# Side-chain changes in a minibinder for an alpha/beta hydrolase

The target is an alpha/beta hydrolase from the Patescibacteria group.

Target sequence: MKNLLLLHGSYGDPNKNWYQYIGVKAQEKGYSVNIPRLPYIDKLDFDETFNFLFDQRFITNETTVIGHSSGAAYILGILQRLPKDIIIQKAILVAGFVDADLTERLFQEVPKEHYYKLFPKKWNWEKIKTSCRKFVIVQSVNDPYIQMRHAKTLEEKLNGELVILPGALHFSVNAGGKRFKEFPELLRYI

Starting binder, the initial working design: MVVLIKYELDGYEVYTIQFLPEEEVKKLKKGSEIKLNGRKYLVKSVKQIGEDRYTVDAELIED

Predicted starting complex, target first:
């Protein structure tokens, strides 16, 4: 059975933003859907959380994974660590980033040092790219936190499909209001 | 009916989302067993949160 794993942002939870909207729509398309509540970024243990996701079989050869913000960054770390016999179907990176060179606006809300645990000393882009069959990179032109260069790096390094939304801010209720309880533009990619 | 199943597994809270016919939803109560991806769960509570939406709290039953 094909499955969808959805990973929320730094201080998010499964009930926020568009996550349940996409979960319901994915279930209607035949996905088995899981949305784990991840520890807050300041408490996140990458290895412990990875082992949980993998041991519970939320990550298999049939998986489509969606990550929002730090959840998208977390996907890169996951893919870098997969056993060679696990190649997931698709990764959808919404407002993703590749390093802690982010905006001062973001650091007013979340201290920069909490993001360091998401990044290895060096990304193994070839391993990441070959651990997943297809990448979709979703970026907003007016994101107040994540600069466009991150999406361009992801597109280039992963040979991904870049999807630009001009006014979607950070794809979050906190940044853009209740319209981000839904995300219909994402449906064509799941 | 859309059923959001919340359960705790190894210290993590997880939501899984199911579509169940109304007949199946009315069978769900505290003590019911449900199966997801080949795993069994014991229902701890069922709450209606909309006309066609329910939340279920459940615990994993080890095989």
């Amino acid at each position: 059975m094909k499955n969808l794993l959805l990973l929320h942002g730094s201080y998010g939870d499964p009930n926020k933003n568009w996550y349940q909207y996409i979960g319901v729509k994915a279930q209607e398309k035949g996905y088995s859907v899981n949305i784990p509540r991840l520890p807050y970024i300041d408490k996140l243990d990458f290895d412990e959380t990875f082992n949980f996701l993998f041991d519970q079989r939320f990550i298999t050869n049939e998986t489509t994974v969606i990550g929002h913000s730090s959840g998208a960054a977390y996907i890169l770390g996951i893919l870098q660590r997969l056993p060679k016999d696990i190649i997931i179907q698709k990764a959808i990176l919404v407002a993703g980033f590749v390093d802690a060179d982010l905006t001062e606006r973001l650091f007013q809300e979340v201290p920069k040092e909490h993001y360091y645990k998401l990044f290895p000393k060096k990304w193994n882009w070839e391993k990441i790219k070959t651990s997943c069959r297809k990448f979709v990179i979703v970026q907003s032109v007016n994101d107040p936190y994540i600069q466009m260069r991150h999406a361009k790096t992801l597109e280039e390094k992963l040979n991904g499909e870049l999807v630009i939304l001009p006014g979607a801010l950070h794809f979050s209720v906190n940044a853009g209001g209740k319209r981000f309880k839904e995300f219909p533009e994402l449906l064509r990619y799941i | 009916m859309v059923v959001l199943i919340k359960y705790e597994l190894d210290g993590y809270e997880v939501y899984t989302i199911q579509f169940l016919p109304e007949e199946e939803v009315k069978k769900l109560k505290k003590g019911s067993e449900i199966k997801l991806n080949g795993r069994k769960y014991l229902v701890k509570s069922v709450k209606q949160i909309g006309e066609d939406r329910y939340t279920v709290d459940a615990e994993l039953i080890e095989d």

None of these binders has been made or tested; all structures and binding effects are predictions.

## 1. Binder positions 18 and 37

The first mutant has lysine in place of Gln18, which grazes the target's Gln27, and threonine in place of Asn37, a loop residue with no stable contact. With these changes, the complex is predicted to form about as readily as before. Lys18 still only grazes Gln27, and Thr37 finds no steady partner. The binder's Thr16 shifts its hydrogen bond from the backbone of target Val33 to Asn34. The pair is not kept.

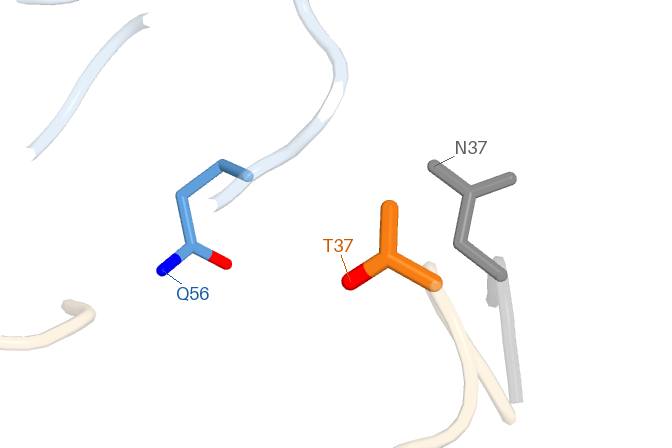
Threonine in place of Asn37 near target Gln56, with the old binder overlaid on the new pose, the old side chain gray, the new one orange and the target blue. Each close-up shows one of several predicted models, with close polar atoms joined by dashes; the text follows the consensus of the predictions, so the two can differ.

## 2. Binder positions 9 and 37

Here methionine stands in place of Leu9, which lies against target Phe52 and Gln56, and glutamate in place of the unengaged Asn37. Predicted recognition of the target is about equal to that of the working design. Met9 keeps leucine's partners, as suits another nonpolar side chain. Glu37 hydrogen-bonds to target Ser32, while the binder's Asp10 loses its bond to Gln56. Neither change is retained.

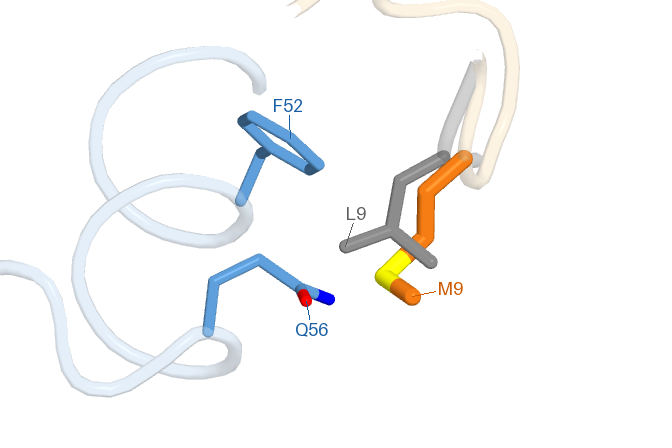
Methionine in place of Leu9, with target Phe52 and Gln56.

## 3. Binder position 15

This mutant has arginine in place of Tyr15, a second-strand residue that rests on target Pro14 and Asn15, hydrogen-bonds to Asn15 and pairs its backbone with Ile35. Compared with the working design, its predicted binding is worse. No reliable pose emerges, but a flexible, charged chain probably substitutes poorly for a flat ring lying against proline. Tyr15 stays.

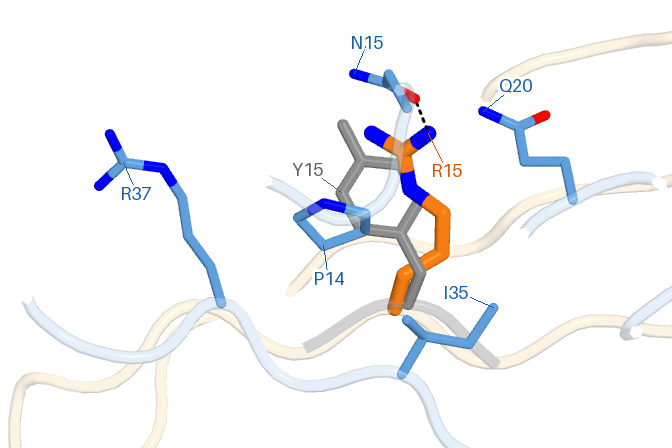
Arginine in place of Tyr15, with target Pro14, Asn15, Gln20, Ile35 and Arg37.

## 4. Binder position 10

Glutamate goes in place of Asp10, a loop residue that touches target Phe52 and hydrogen-bonds to Gln56. The mutant is expected to bind about as strongly as the working design. The longer acid keeps the Phe52 contact but loses the hydrogen bond, which suggests that this bond contributes little. The change is dropped.

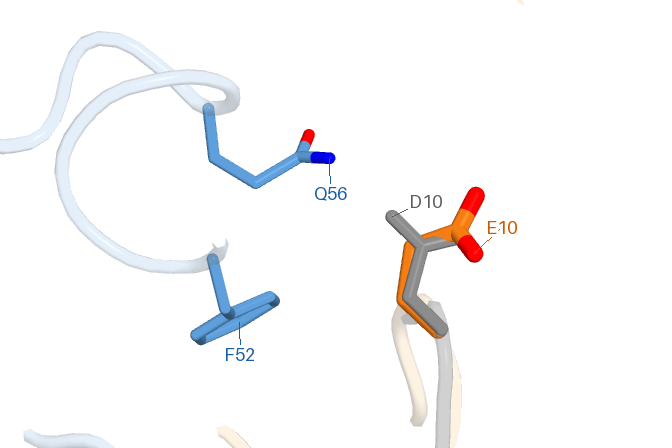
Glutamate in place of Asp10, with target Phe52 and Gln56.

## 5. Binder position 18

Lysine in place of Gln18, at the fringe of target Gln27, is now tried alone. Introducing it increases the predicted affinity. Lys18 itself remains a marginal contact, and the binder's Thr16 again trades the Val33 backbone for target Asn34. The same switch brings no gain in the first mutant, so the contacts do not explain the improvement. Lys18 enters the working design.

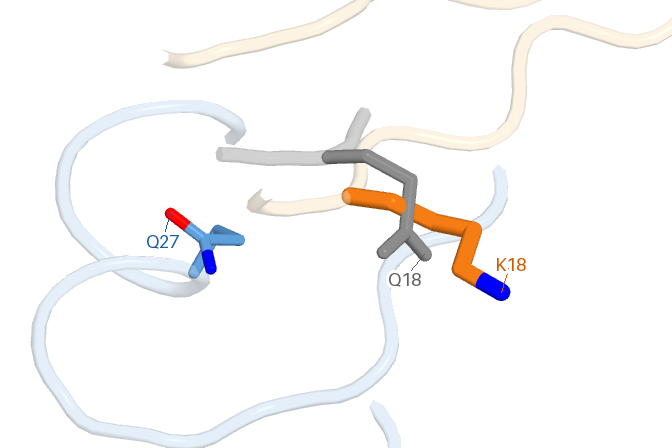
Lysine in place of Gln18, with target Gln27.

## 6. Binder positions 2 and 13

This mutant carries isoleucine in place of Val2, which touches target Val24, and aspartate in place of Glu13, which lies along target Arg37, forming a salt bridge and a backbone hydrogen bond with it. The complex is predicted to form far less readily, and its geometry is uncertain. The shorter acid may reach Arg37 poorly, or isoleucine may crowd Val24; the effects cannot be separated. Both changes are discarded.

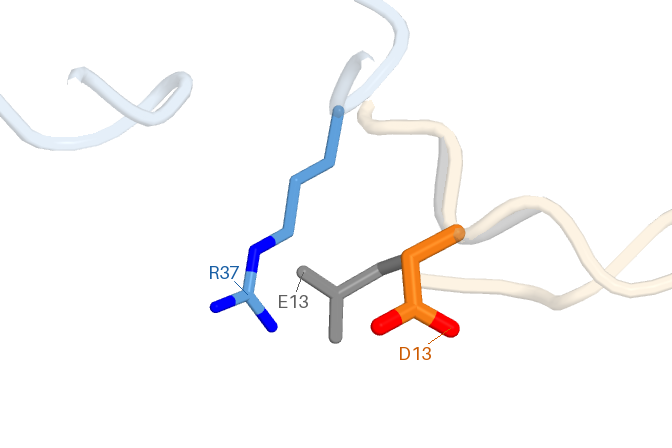
Aspartate in place of Glu13, with target Arg37.

## 7. Binder position 9

The change is glutamate in place of Leu9, the neighbor of target Phe52 and Gln56. Predicted recognition is poorer than in the working design. Glu9 touches Phe52 but not Gln56, and the binder's Asp10 loses its hydrogen bond to Gln56. That bond has proved dispensable, so the likelier cost is a charge against an aromatic surface that accepts leucine or methionine. Leu9 stays.

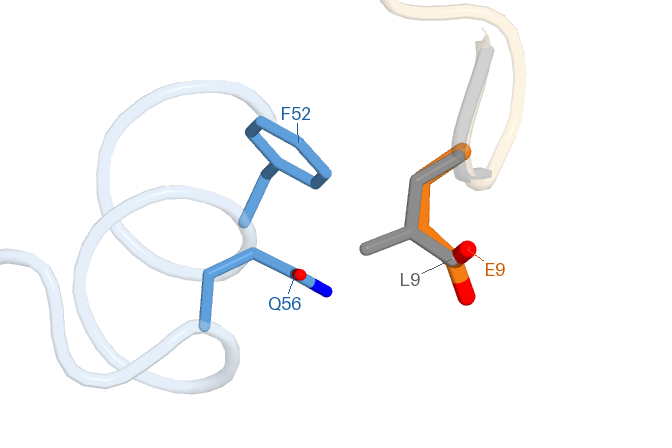
Glutamate in place of Leu9, with target Phe52 and Gln56.

## 8. Binder positions 12 and 39

Methionine is put in place of Tyr12, which covers target Pro39, Thr49 and Phe52, and leucine in place of Arg39, which hydrogen-bonds to target Gln56. Set against the working design, the mutant's computed binding is worse, and it cannot be placed with confidence. Methionine lacks tyrosine's broad ring, and leucine's side chain cannot hydrogen-bond; either loss could be responsible. Neither change is kept.

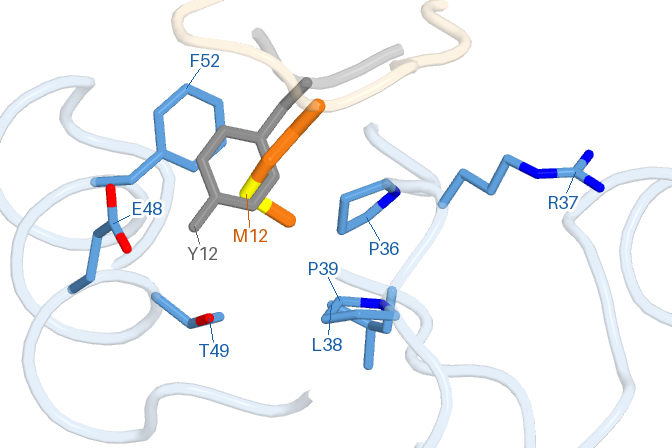
Methionine in place of Tyr12, with target residues including Pro39, Thr49 and Phe52.

## 9. Binder position 7

This mutant has tryptophan in place of Tyr7, a first-strand residue that only brushes target Asn34 and Phe58. It is predicted to bind far more strongly than the working design. Trp7 settles against Phe58, and the binder's Asn37 now hydrogen-bonds to both the side chain and the backbone of target Gln56. Meanwhile, binder Leu9 leaves Gln56, and Asp10 leaves both Gln56 and Phe52. The larger ring probably closes a gap that tyrosine leaves, burying more nonpolar surface. Trp7 is carried forward.

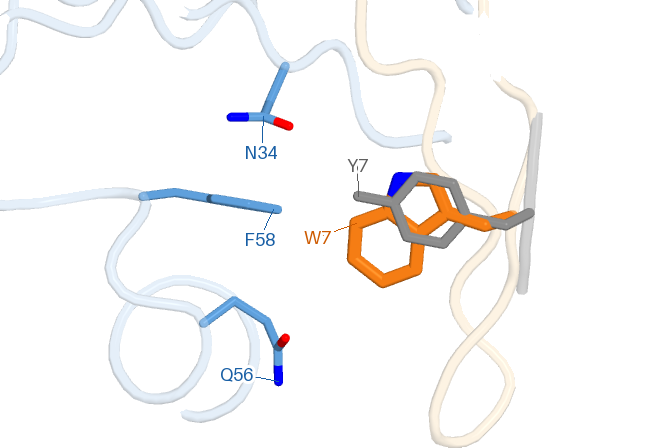
Tryptophan in place of Tyr7, with target Asn34, Gln56 and Phe58.

## 10. Binder positions 19 and 37

Isoleucine goes in place of Phe19, which skims target Gln27, and threonine in place of Asn37, now bonded to target Gln56. Together they raise the predicted affinity. Ile19 lies against Gln27 and Glu28 on a target helix, while binder Ile17 gives up its contact with Gln27. Thr37 keeps a hydrogen bond to Gln56, though not to its backbone, and touches Phe58. The binder's Arg53 also gains a bond to target Gln20. A closer fit at either changed position could explain the gain, and both changes join the working design.

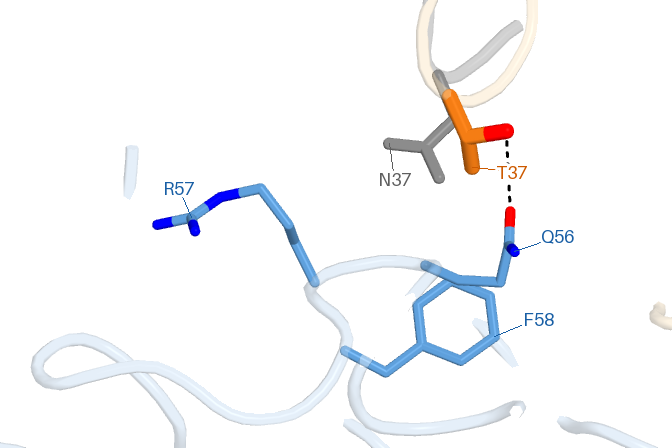
Threonine in place of Asn37, with target Gln56, Arg57 and Phe58.

## 11. Binder position 63

Serine stands in place of Asp63, the final residue, which has no lasting contact with the target. The complex is predicted to form about as readily as before. Ser63 is equally unengaged, so charge at this end seems unimportant. Asp63 remains.

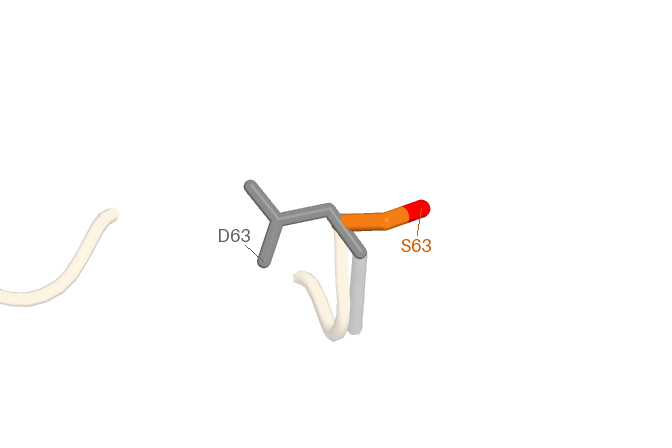
Serine in place of Asp63, with no target residue close enough to be drawn.

## 12. Binder positions 12 and 14

The changes are isoleucine in place of Tyr12 and isoleucine in place of Val14. Tyr12 covers target Pro39, Thr49 and Phe52 and now hydrogen-bonds to Thr49, while Val14 sits among target Pro36, Phe52 and Phe58. Predicted recognition is poorer than in the working design. Ile12 retains only Phe52. Ile14 keeps valine's partners and adds Asn34, while binder Leu9 and Asp10 regain Gln56 and Phe52, respectively. Losing tyrosine's ring and hydroxyl is the likelier cause, although crowding at position 14 cannot be excluded. Both changes are dropped.

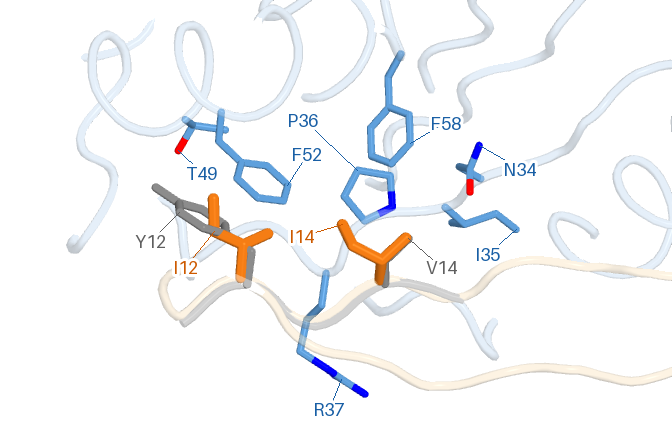
Isoleucine in place of both Tyr12 and Val14, with target residues including Pro36, Thr49, Phe52 and Phe58.

## 13. Binder position 14

This mutant has threonine in place of Val14, within the patch formed by target Pro36, Phe52 and Phe58. Its modelled binding is worse than that of the working design. Thr14 keeps Pro36 and Phe58 but loses Phe52. Threonine has nearly valine's shape, with a hydroxyl replacing a methyl, so the penalty probably comes from polarity in a nonpolar site. Val14 stays.

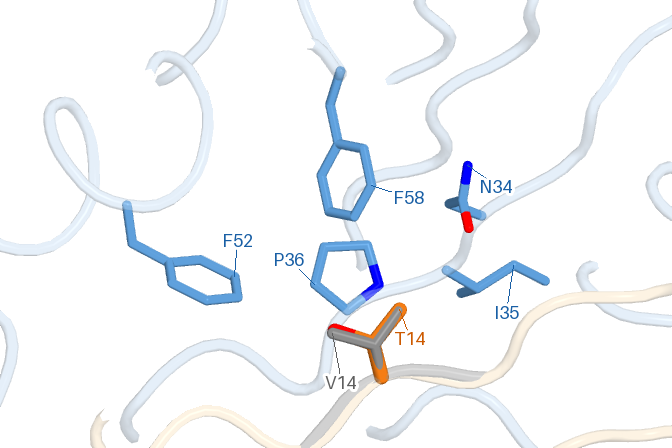
Threonine in place of Val14, with target residues including Pro36, Phe52 and Phe58.

## 14. Binder positions 4 and 37

Aspartate goes in place of Leu4, which rests on target Gln20, and serine in place of Thr37, which engages target Gln56 and Phe58. The mutant is expected to bind far less strongly than the working design. Asp4 scarcely reaches Gln20, and Ser37 abandons its partners for target Ser32. New contacts from binder Trp7 to Phe52 and binder Arg39 to Gln56 do not compensate. Both changes remove nonpolar surface, which may explain the loss, and neither is retained.

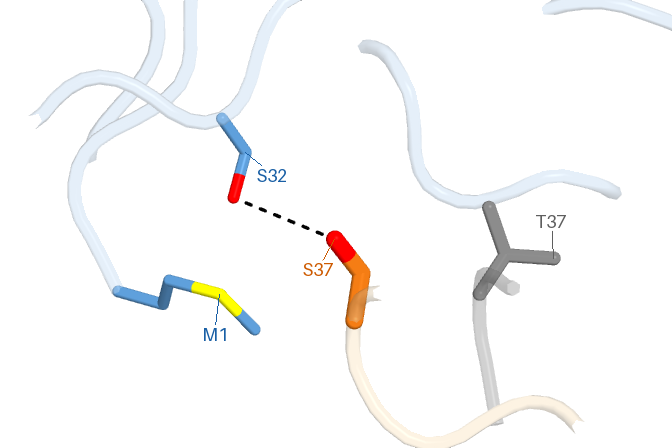
Serine in place of Thr37 near target Met1 and Ser32, with the old binder overlaid on the new pose.

## 15. Binder position 16

The change is leucine in place of Thr16, which hydrogen-bonds to target Asn34. Introducing it sharply decreases the predicted affinity. Leu16 touches target Asn34, Ile35, Pro36 and Phe58, but the hydrogen bond is gone and the binder adopts a different pose. The bulkier side chain probably does not fit between the partners in their original arrangement, so its added contacts are no sign of a better interface. Thr16 stays.

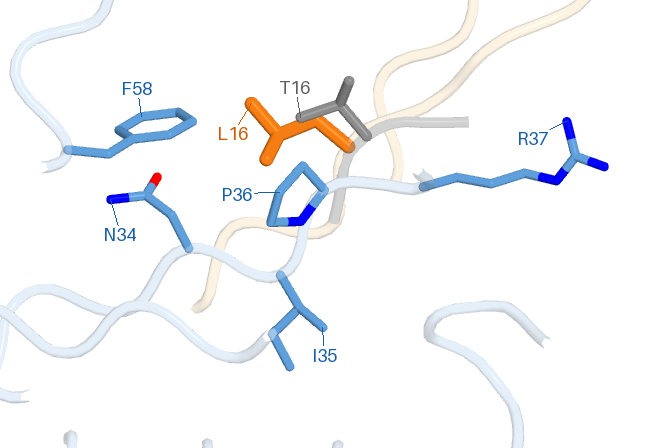
Leucine in place of Thr16 near target Asn34, Ile35, Pro36 and Phe58, with the old binder overlaid on the new pose.

## 16. Binder positions 2 and 13

This mutant has leucine in place of Val2, beside target Val24, and serine in place of Glu13, the salt-bridge partner of target Arg37. The complex is predicted to form far less readily. Leu2 still touches Val24. Ser13 preserves the backbone bond to Arg37 but loses the salt bridge and side-chain packing. This points to a need for glutamate's length and charge, although both mutants at position 13 also enlarge residue 2. The pair is discarded.

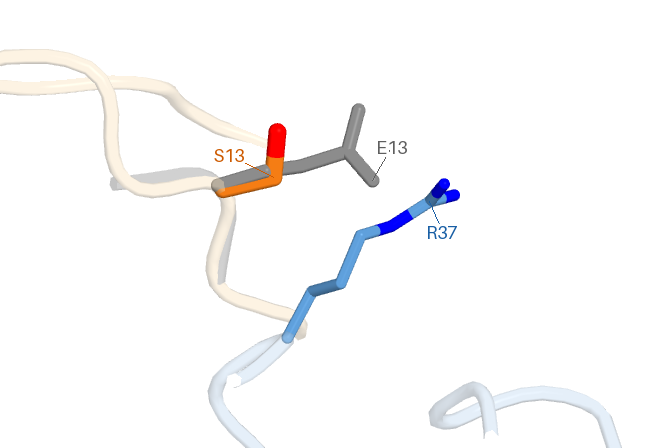
Serine in place of Glu13, with target Arg37.

## 17. Binder position 57

Glutamate goes in place of Asp57, a fifth-strand residue with no stable target contact. Predicted recognition is about equal to that of the working design. Glu57 keeps the charge and likewise finds no partner, so little effect is to be expected. The change is not kept.

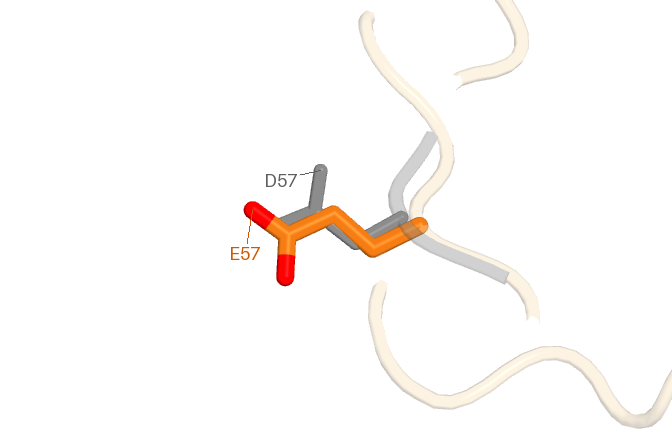
Glutamate in place of Asp57, with no target residue close enough to be drawn.

## The final design

The best design overall is the tenth mutant, which carries Trp7, Lys18, Ile19 and Thr37. It is predicted to bind far better than the starting binder, with a confidently modelled interface.

Final sequence: MVVLIKWELDGYEVYTIKILPEEEVKKLKKGSEIKLTGRKYLVKSVKQIGEDRYTVDAELIED

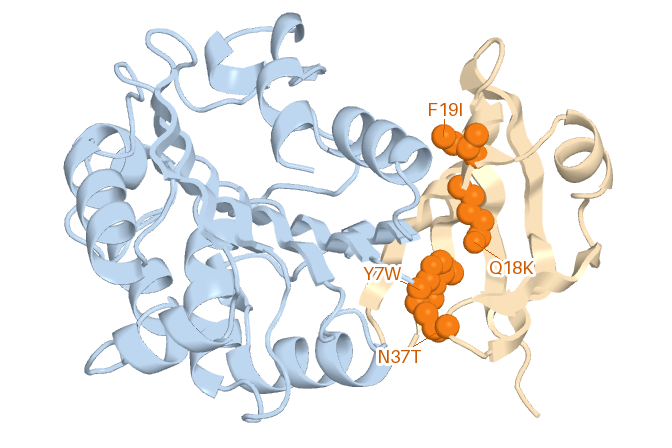
The final complex, with the target pale blue, the binder pale orange and the side chains that differ from the start as orange spheres.

## What the target wants

The predictions favor a binder whose second strand pairs its backbone with target Val33, Ile35 and Arg37, and whose nonpolar side chains cover Pro36, Phe52 and Phe58. Over this patch they prefer tryptophan at binder position 7, valine at 14 and a nonpolar residue such as leucine at 9.

Along the binder's second strand, they favor tyrosine at 15, a small hydrogen-bonding threonine at 16 and, for unclear reasons, lysine at 18. Evidence from paired changes also supports binder Tyr12 over target Pro39 and Thr49, Glu13 opposite Arg37, Val2, Leu4 and Ile19 against the target helix, and Thr37 and Arg39 beside Gln56.

The predictions argue against charge at binder positions 9 and 15, polarity at 14, bulk at 16 and probably a shorter side chain at 13. The changes tried at 10, 57 and 63 make little difference.